# Tuning a helical minibinder against a phage mRNA interferase

The target was an mRNA interferase from unclassified Caudoviricetes.

Target sequence: MRYKQNVCRGDVFYADLNPVIGSEQGGIRPVLILQNNIGNRFSPTIIVVPLTTKPKKCLPMHHVITKGNYEFLLADSIALVEQIRSIDRSRLKEWIGSLLDKDVERIYTKAIINLASD

Starting binder: SSARERRRRRRFAELMQLLFARAQEQDPEVTQELAKEAVKRFAKKMSKEDVELMEEIVKAFIQGDPEAFFEILQKFLNRD

Nothing was measured in a lab: every structure was predicted, and every outcome was judged by a computed score for the interface.

## The first helix and its supports

The first variant changed the binder's Leu15 to Ser and Phe42 to Arg. Leu15 had rested against target Ile112, Leu115 and Ala116, while Phe42 grazed the latter two. The variant came out far behind in the prediction, with no reliable binding arrangement. Putting polar groups against a greasy patch was the likely cost, and the starting design remained the incumbent, the best so far.

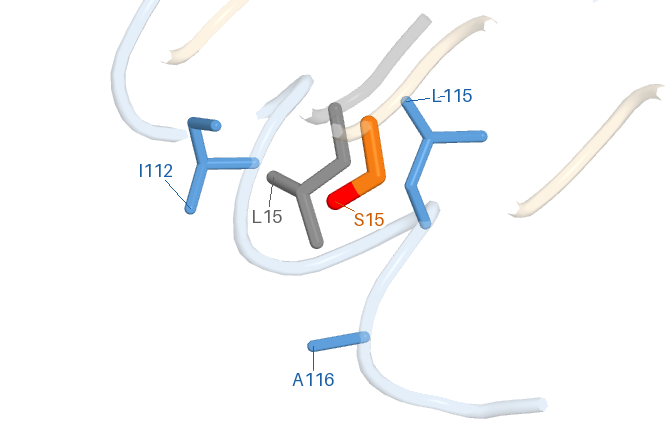
Binder Leu15 to Ser near target Ile112, Leu115 and Ala116, with the old side chain gray, the new one orange and target residues blue. The close-ups each come from a single predicted structure, whose polar contacts are dashed; the discussion ignores those that don't recur across predictions.

Next came binder Glu14 to Met and Phe70 to Tyr. The glutamate had touched target Ile47 and Leu115 and hydrogen-bonded to Ser86; the phenylalanine lay against target Gly39, Phe42 and Ser43. This pair outperformed the start in silico and became the incumbent. Met14 traded the bonds to target Ser86 for packing against Ile84 and Arg85, while Tyr70 kept its predecessor's partners. A nonpolar side chain may have suited position 14 better, though neither mutation was tested alone. Binder Glu25 lost its salt bridge to target Arg9.

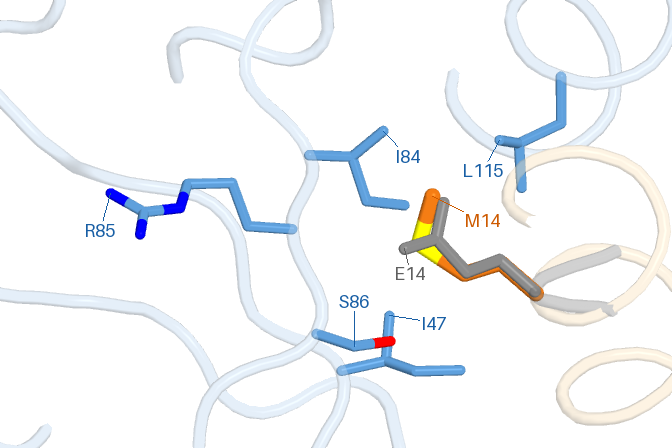
Binder Glu14 to Met among target Ile47, Ile84, Arg85, Ser86 and Leu115.

Binder Arg22 to Met was paired with Tyr70 to Ser. Arg22 had formed a salt bridge with target Glu105 and leaned on Tyr108, despite the target's positive Arg9 nearby; Tyr70 covered target Gly39, Phe42 and Ser43. The result was far inferior by the score. No dependable complex emerged, plausibly because a charge pair and a broad aromatic contact disappeared together.

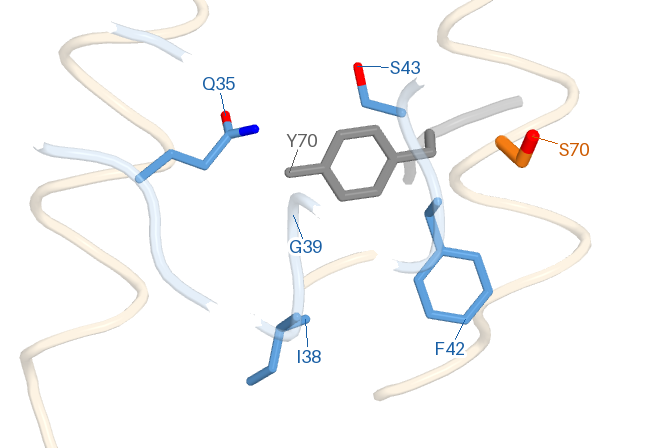
Binder Tyr70 to Ser, overlaid on the earlier pose, near target Gly39, Phe42 and Ser43.

Another variant combined binder Arg6 to Lys, Ala21 to Gly and Lys45 to Arg. Arg6 had no consistent partner, Ala21 touched target Asn36, and Lys45 brushed target Asp118. The prediction was essentially unchanged, so the incumbent stayed. Gly21 only skimmed target Asn36, and the other two remained peripheral, suggesting that little depended on these side chains.

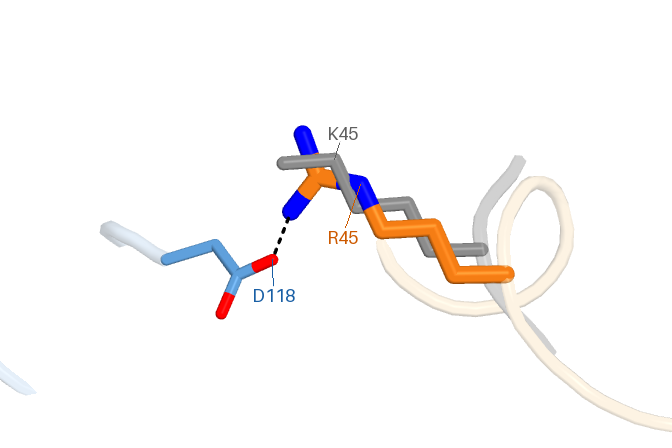
Binder Lys45 to Arg beside target Asp118.

Binder Met14 to Leu, Ala21 to Glu and Phe42 to Tyr followed. Met14 had nestled among target Ile47, Ile84, Arg85 and Leu115; Ala21 met target Asn36, and Phe42 scarcely reached target Leu115 and Ala116. This variant was expected to be a stronger binder, and all three mutations were carried forward.

Leu14 kept the same neighbors. Glu21 packed against target Gln35 and Asn36 and hydrogen-bonded to the backbone of Asn36 and Gly39, while Tyr42 bonded to the backbone of target Leu115. Elsewhere, binder Gln74 gained contact with target Pro44, and binder Tyr70 lost target Gly39. The new hydrogen bonds may have helped, but the gain belonged to the whole set.

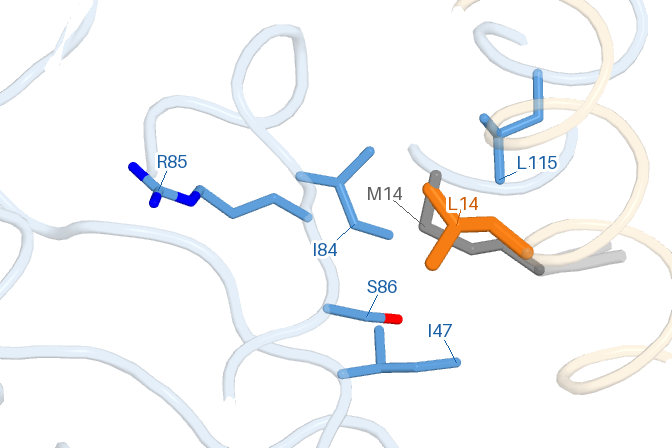
Binder Met14 to Leu among target Ile47, Ile84, Arg85 and Leu115.

## Around the target's Ile47 and Leu115

Binder Gln17 to Tyr came with Tyr42 to Met and Glu67 to Leu. Gln17 had hydrogen-bonded to target Gln35 and touched Ile47, Tyr42 bonded to target Leu115, and Glu67 grazed the target's Phe42. The trio badly underperformed in silico and could not be placed with confidence. Lost hydrogen bonds or crowding by the new ring could have been responsible.

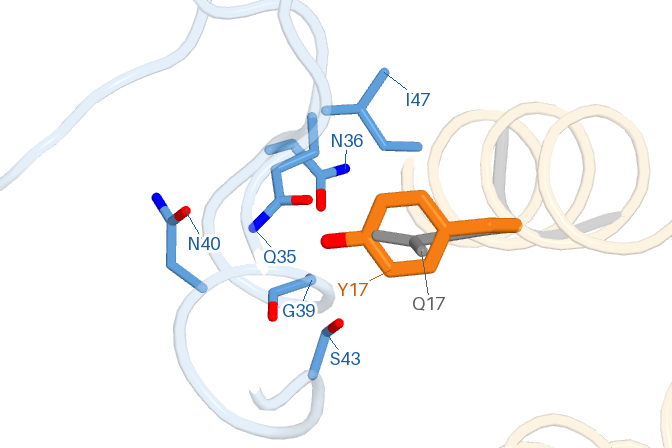
Binder Gln17 to Tyr, overlaid on the earlier pose, near target Gln35, Ser43 and Ile47.

The next mutations were binder Glu5 to Gly, Leu14 to Met and Arg41 to Asn. Glu5 had no regular contact, Leu14 sat by target Ile47, Ile84, Arg85 and Leu115, and Arg41 bonded to the backbone of target Ala116. The variant scored about level with the incumbent and was not kept. Met14 preserved the packing, whereas Asn41 hardly reached target Ala116. Binder Leu18 lost its packing on target Tyr108, and binder Glu21 a backbone bond to target Asn36. Position 14 apparently accepted either leucine or methionine.

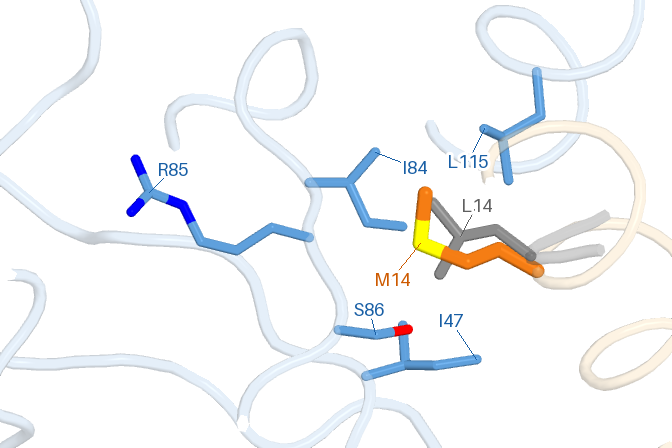
Binder Leu14 to Met among target Ile47, Ile84, Arg85 and Leu115.

## The target's Tyr108 helix and nearby loops

Binder Leu14 to Val, Arg22 to Phe and Tyr70 to Arg were tried together. Leu14 had occupied the patch around target Ile47, Arg22 engaged target Glu105 and Tyr108, and Tyr70 lay on target Phe42 and Ser43. A much weaker binder was predicted, with no trustworthy pose. Valine's short reach and modest helix propensity, the missing salt bridge and the lost ring at 70 were all possible causes.

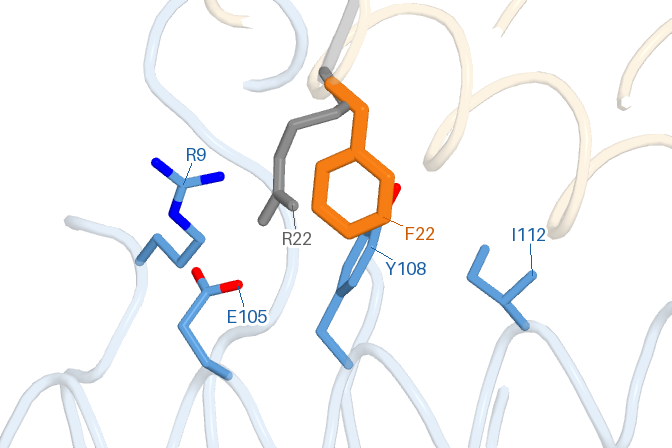
Binder Arg22 to Phe, overlaid on the earlier pose, near target Arg9, Glu105 and Tyr108.

Binder Leu19 to Val accompanied Glu25 to Lys. Leu19 had packed against target Ile112; Glu25, in this incumbent, again paired with target Arg9 and also bonded to Asn36. The variant came out behind in the prediction. Val19 only brushed target Tyr108 and Ile112, and Lys25 put a positive charge beside target Arg9, suggesting looser packing plus repulsion. Binder Leu18 and Glu21 also lost contacts, although binder Tyr70 regained target Gly39.

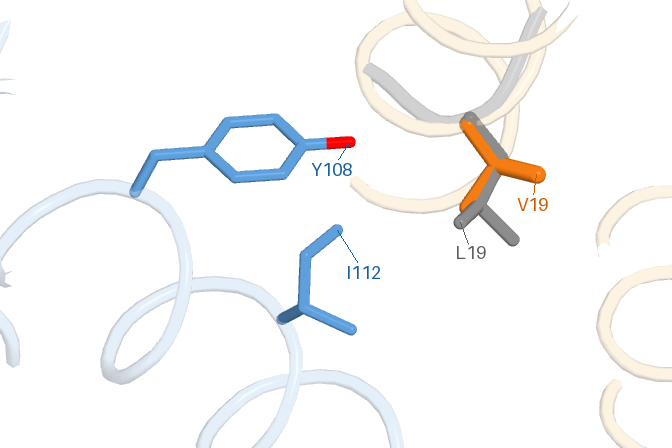
Binder Leu19 to Val beside target Tyr108 and Ile112.

Then came binder Glu21 to Met and Arg41 to Lys. Both original residues had bonded to the target's backbone, the glutamate at Asn36 and Gly39 and the arginine at Ala116. Predicted binding hardly moved, and the incumbent stood. Met21 still packed against target Gln35 and Asn36, and Lys41 touched target Ser117, but those backbone bonds vanished, as did the bond from binder Gln17 to target Gln35. Packing evidently could suffice here, perhaps because interface hydrogen bonds largely replace bonds to water.

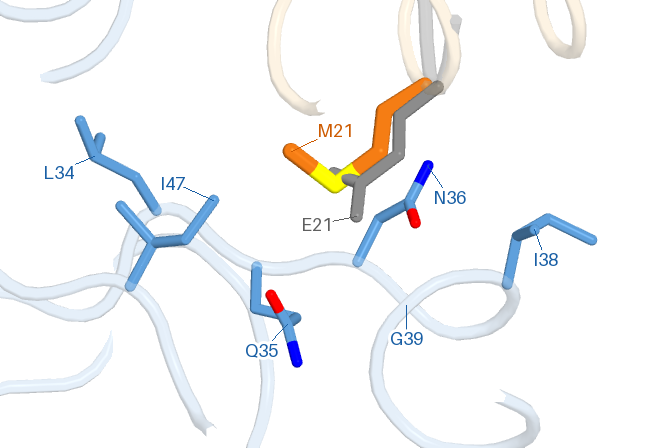
Binder Glu21 to Met beside target Gln35, Asn36 and Gly39.

Binder Arg22 to Trp was combined with Gln74 to Arg. The arginine had met target Glu105 and Tyr108, and the glutamine target Pro44. By the score, this variant was greatly inferior. Trp22 lay against target Tyr108 and Ile112, and Arg74 bonded to the backbone of target Phe42. Meanwhile, binder Leu18 lost target Leu34, binder Glu25 lost its bond to target Asn36, and binder Tyr70 picked up target Gly39. The added packing seemingly could not repay the salt bridge and other losses.

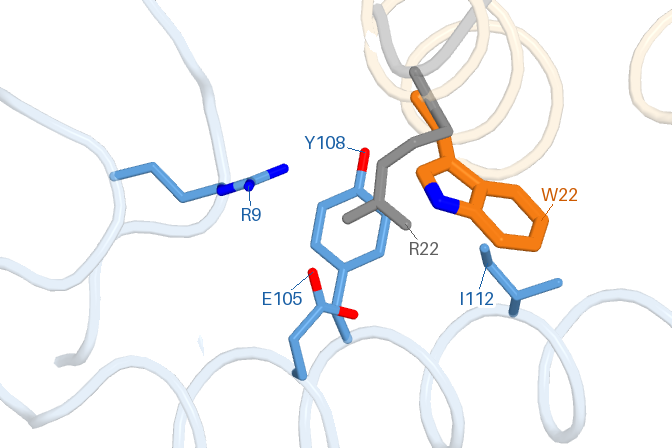
Binder Arg22 to Trp among target Arg9, Glu105, Tyr108 and Ile112.

## The central leucines

The following variant changed binder Leu18 to Glu and Lys45 to Asn. Leu18 had been surrounded by target Leu34, Ile47, Tyr108 and Ile112, whereas Lys45 just reached target Asp118. It fell far behind in the prediction, without a credible docked structure. Burying a charge among nonpolar residues is costly, which made Glu18 the likelier culprit.

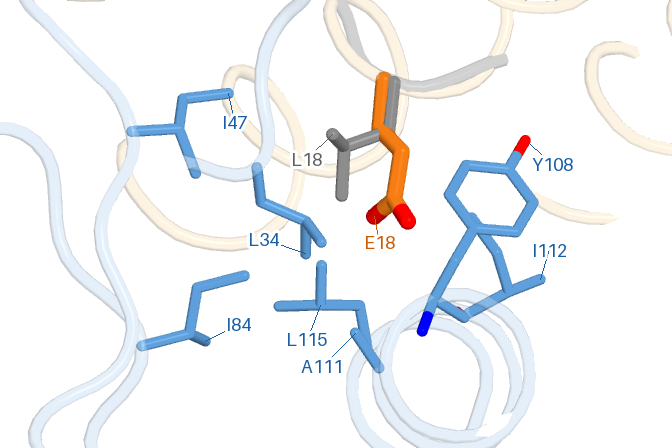
Binder Leu18 to Glu, overlaid on the earlier pose, among target Leu34, Ile47, Tyr108 and Ile112.

Binder Leu15 to Tyr arrived with Gln17 to His. Leu15 had fitted against target Ile112, Leu115 and Ala116, and Gln17 against target Gln35 and Ile47. Binding was expected to be much weaker, and the binder's placement was uncertain. Rigid rings may have fitted poorly where more adaptable side chains had sat.

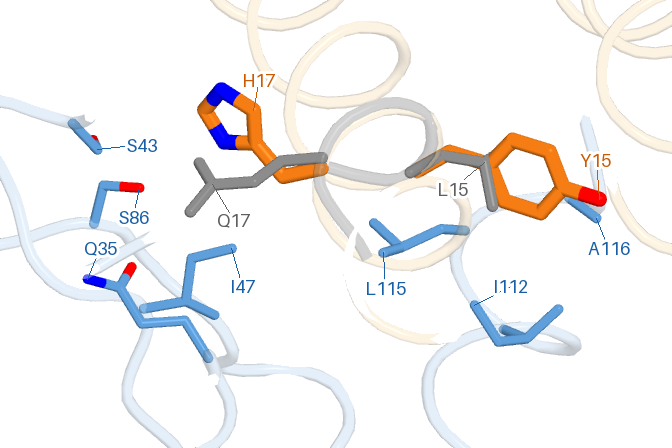
Binder Leu15 to Tyr and Gln17 to His, overlaid on the earlier pose, near target Gln35, Ile47, Ile112 and Leu115.

## From the target's Asn36 loop across the interface

Binder Glu21 to His, Arg41 to Val and Tyr70 to Phe came next. Glu21 had bonded to target Asn36 and Gly39, Arg41 to target Ala116, and Tyr70 rested on target Phe42 and Ser43. The combination underperformed the incumbent in silico. His21 kept a bond to target Asn36 but none to Gly39, Val41 made only glancing contacts, and Phe70 covered target Gly39, Phe42 and Ser43. Binder Gln17 lost its bond to target Gln35. Similar losses had been tolerated earlier, so the contacts did not clearly explain the drop.

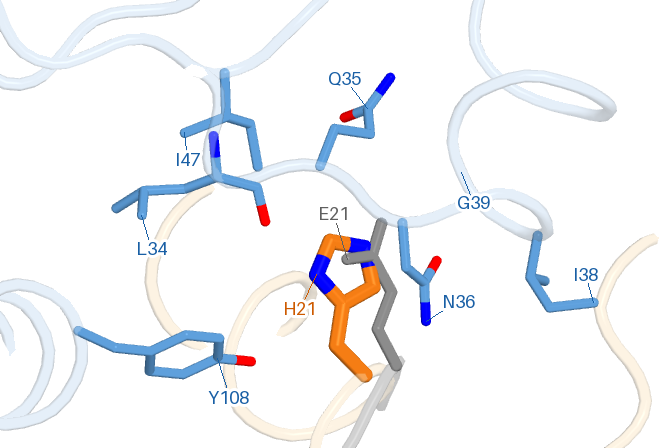
Binder Glu21 to His beside target Gln35, Asn36 and Gly39.

Another set comprised binder Leu19 to Gln, Arg22 to Leu and Gln24 to Leu. On the target, these had respectively contacted Ile112, the Glu105 and Tyr108 pair, and Ile38. The variant was far inferior by the score and yielded no convincing complex. Possibly the chemistry was mismatched twice, with a polar group facing isoleucine and a greasy one facing glutamate.

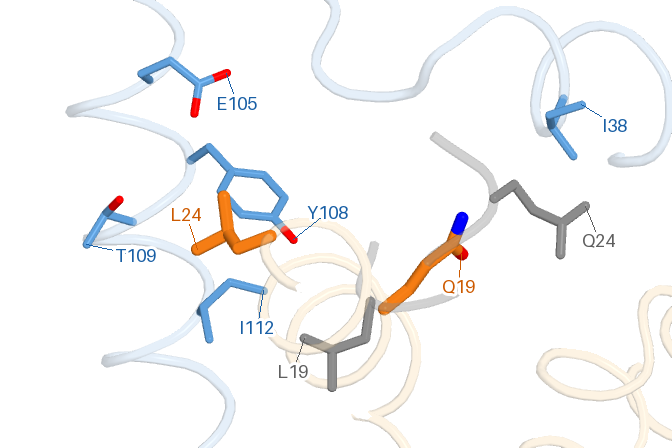
Binder Leu19 to Gln and Gln24 to Leu, overlaid on the earlier pose, near target Ile38, Tyr108 and Ile112.

Binder Leu15 to Phe, Gln17 to Phe and Tyr42 to Leu were made together. Leu15 had touched target Ile112, Leu115 and Ala116, Gln17 target Gln35 and Ile47, and Tyr42 the backbone of target Leu115. The prediction put this variant far behind and left its orientation unresolved. Aromatic bulk at 15 and 17 was again suspect, though losing the tyrosine could also have mattered.

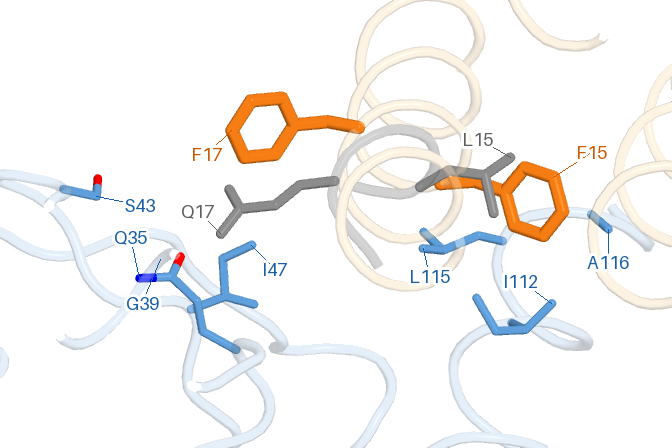
Binder Leu15 to Phe and Gln17 to Phe near target Gln35, Ile47, Ile112 and Leu115.

Binder Glu25 to Asn and Tyr70 to Asn altered the partner of target Arg9 and Asn36 and the ring over target Phe42 and Ser43. This variant was expected to be a weaker binder. Asn25 had no lasting contact and Asn70 merely grazed target Gly39. Binder Glu21 also lost hydrogen bonds, and binder Pro66 came away from target Ile38. The shorter side chains probably could not span the gap.

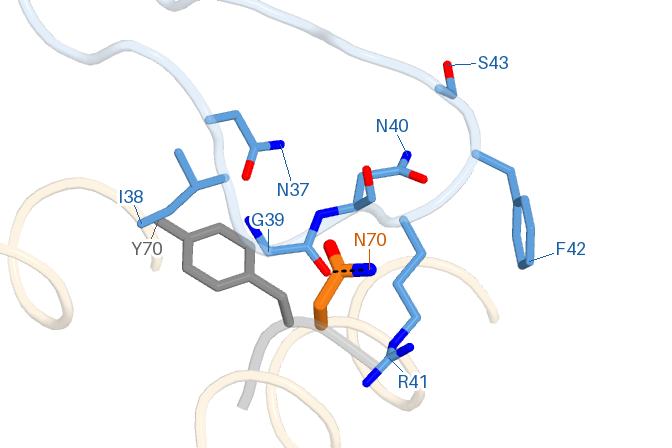
Binder Tyr70 to Asn near target Ile38, Gly39, Phe42 and Ser43.

Binder Gln17 to Met was joined by Arg22 to Trp and Arg41 to Asn. Gln17 had contacted target Gln35 and Ile47, Arg22 target Glu105 and Tyr108, and Arg41 target Ala116. The variant underperformed heavily in silico, with no well-defined binding mode. Since Asn41 had been tolerated before, suspicion fell on the other two, especially the repeated removal of Arg22.

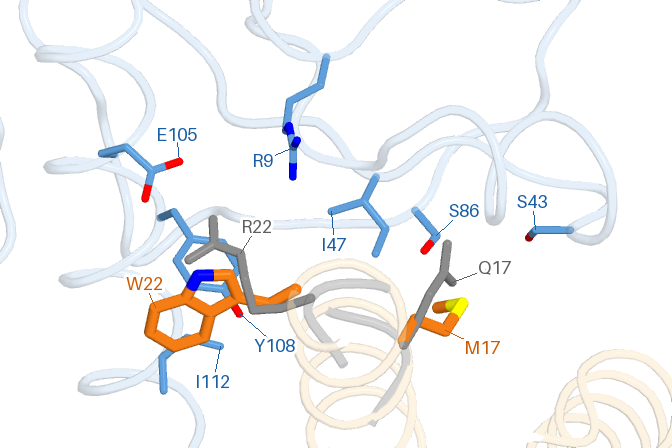
Binder Arg22 to Trp and Gln17 to Met, overlaid on the earlier pose, near target Ile47, Glu105 and Tyr108.

## The whole interface

The best design came from the fifth variant and was far superior to the start by the score, with a confidently predicted interface. Its net mutations were Glu14 to Leu, Ala21 to Glu, Phe42 to Tyr and Phe70 to Tyr.

Final binder: SSARERRRRRRFALLMQLLFERAQEQDPEVTQELAKEAVKRYAKKMSKEDVELMEEIVKAFIQGDPEAFYEILQKFLNRD

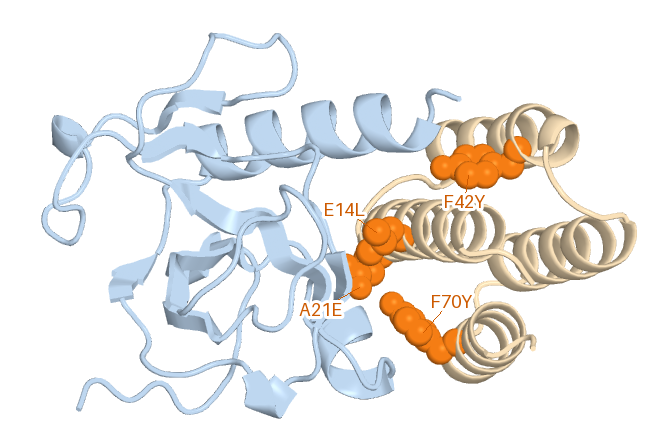
The final complex, with the target pale blue, the binder pale orange and side chains that differ from the start as orange spheres.

The predictions favored a nonpolar stripe on the binder's first helix: leucine or methionine at 14 and leucines at 15, 18 and 19, facing target Leu34, Ile47, Ile84, Ile112 and Leu115. Beside it they favored complementary charges, with binder Arg22 opposite target Glu105 and binder Glu25 near target Arg9. An aromatic ring at binder position 70 suited target Phe42 and Ser43. Binder Gln17 and Tyr42 looked worth keeping, while position 21 accepted glutamate or methionine, and 41 arginine, lysine or asparagine.

Because mutations always came in groups, these preferences remain inferences. With that caveat, the predictions argued against polar or shortened side chains in the leucine stripe, rings at 15 or 17, a positive charge at 25 and a nonaromatic residue at 70. They also consistently disfavored trading the binder's Arg22 for a hydrophobic residue.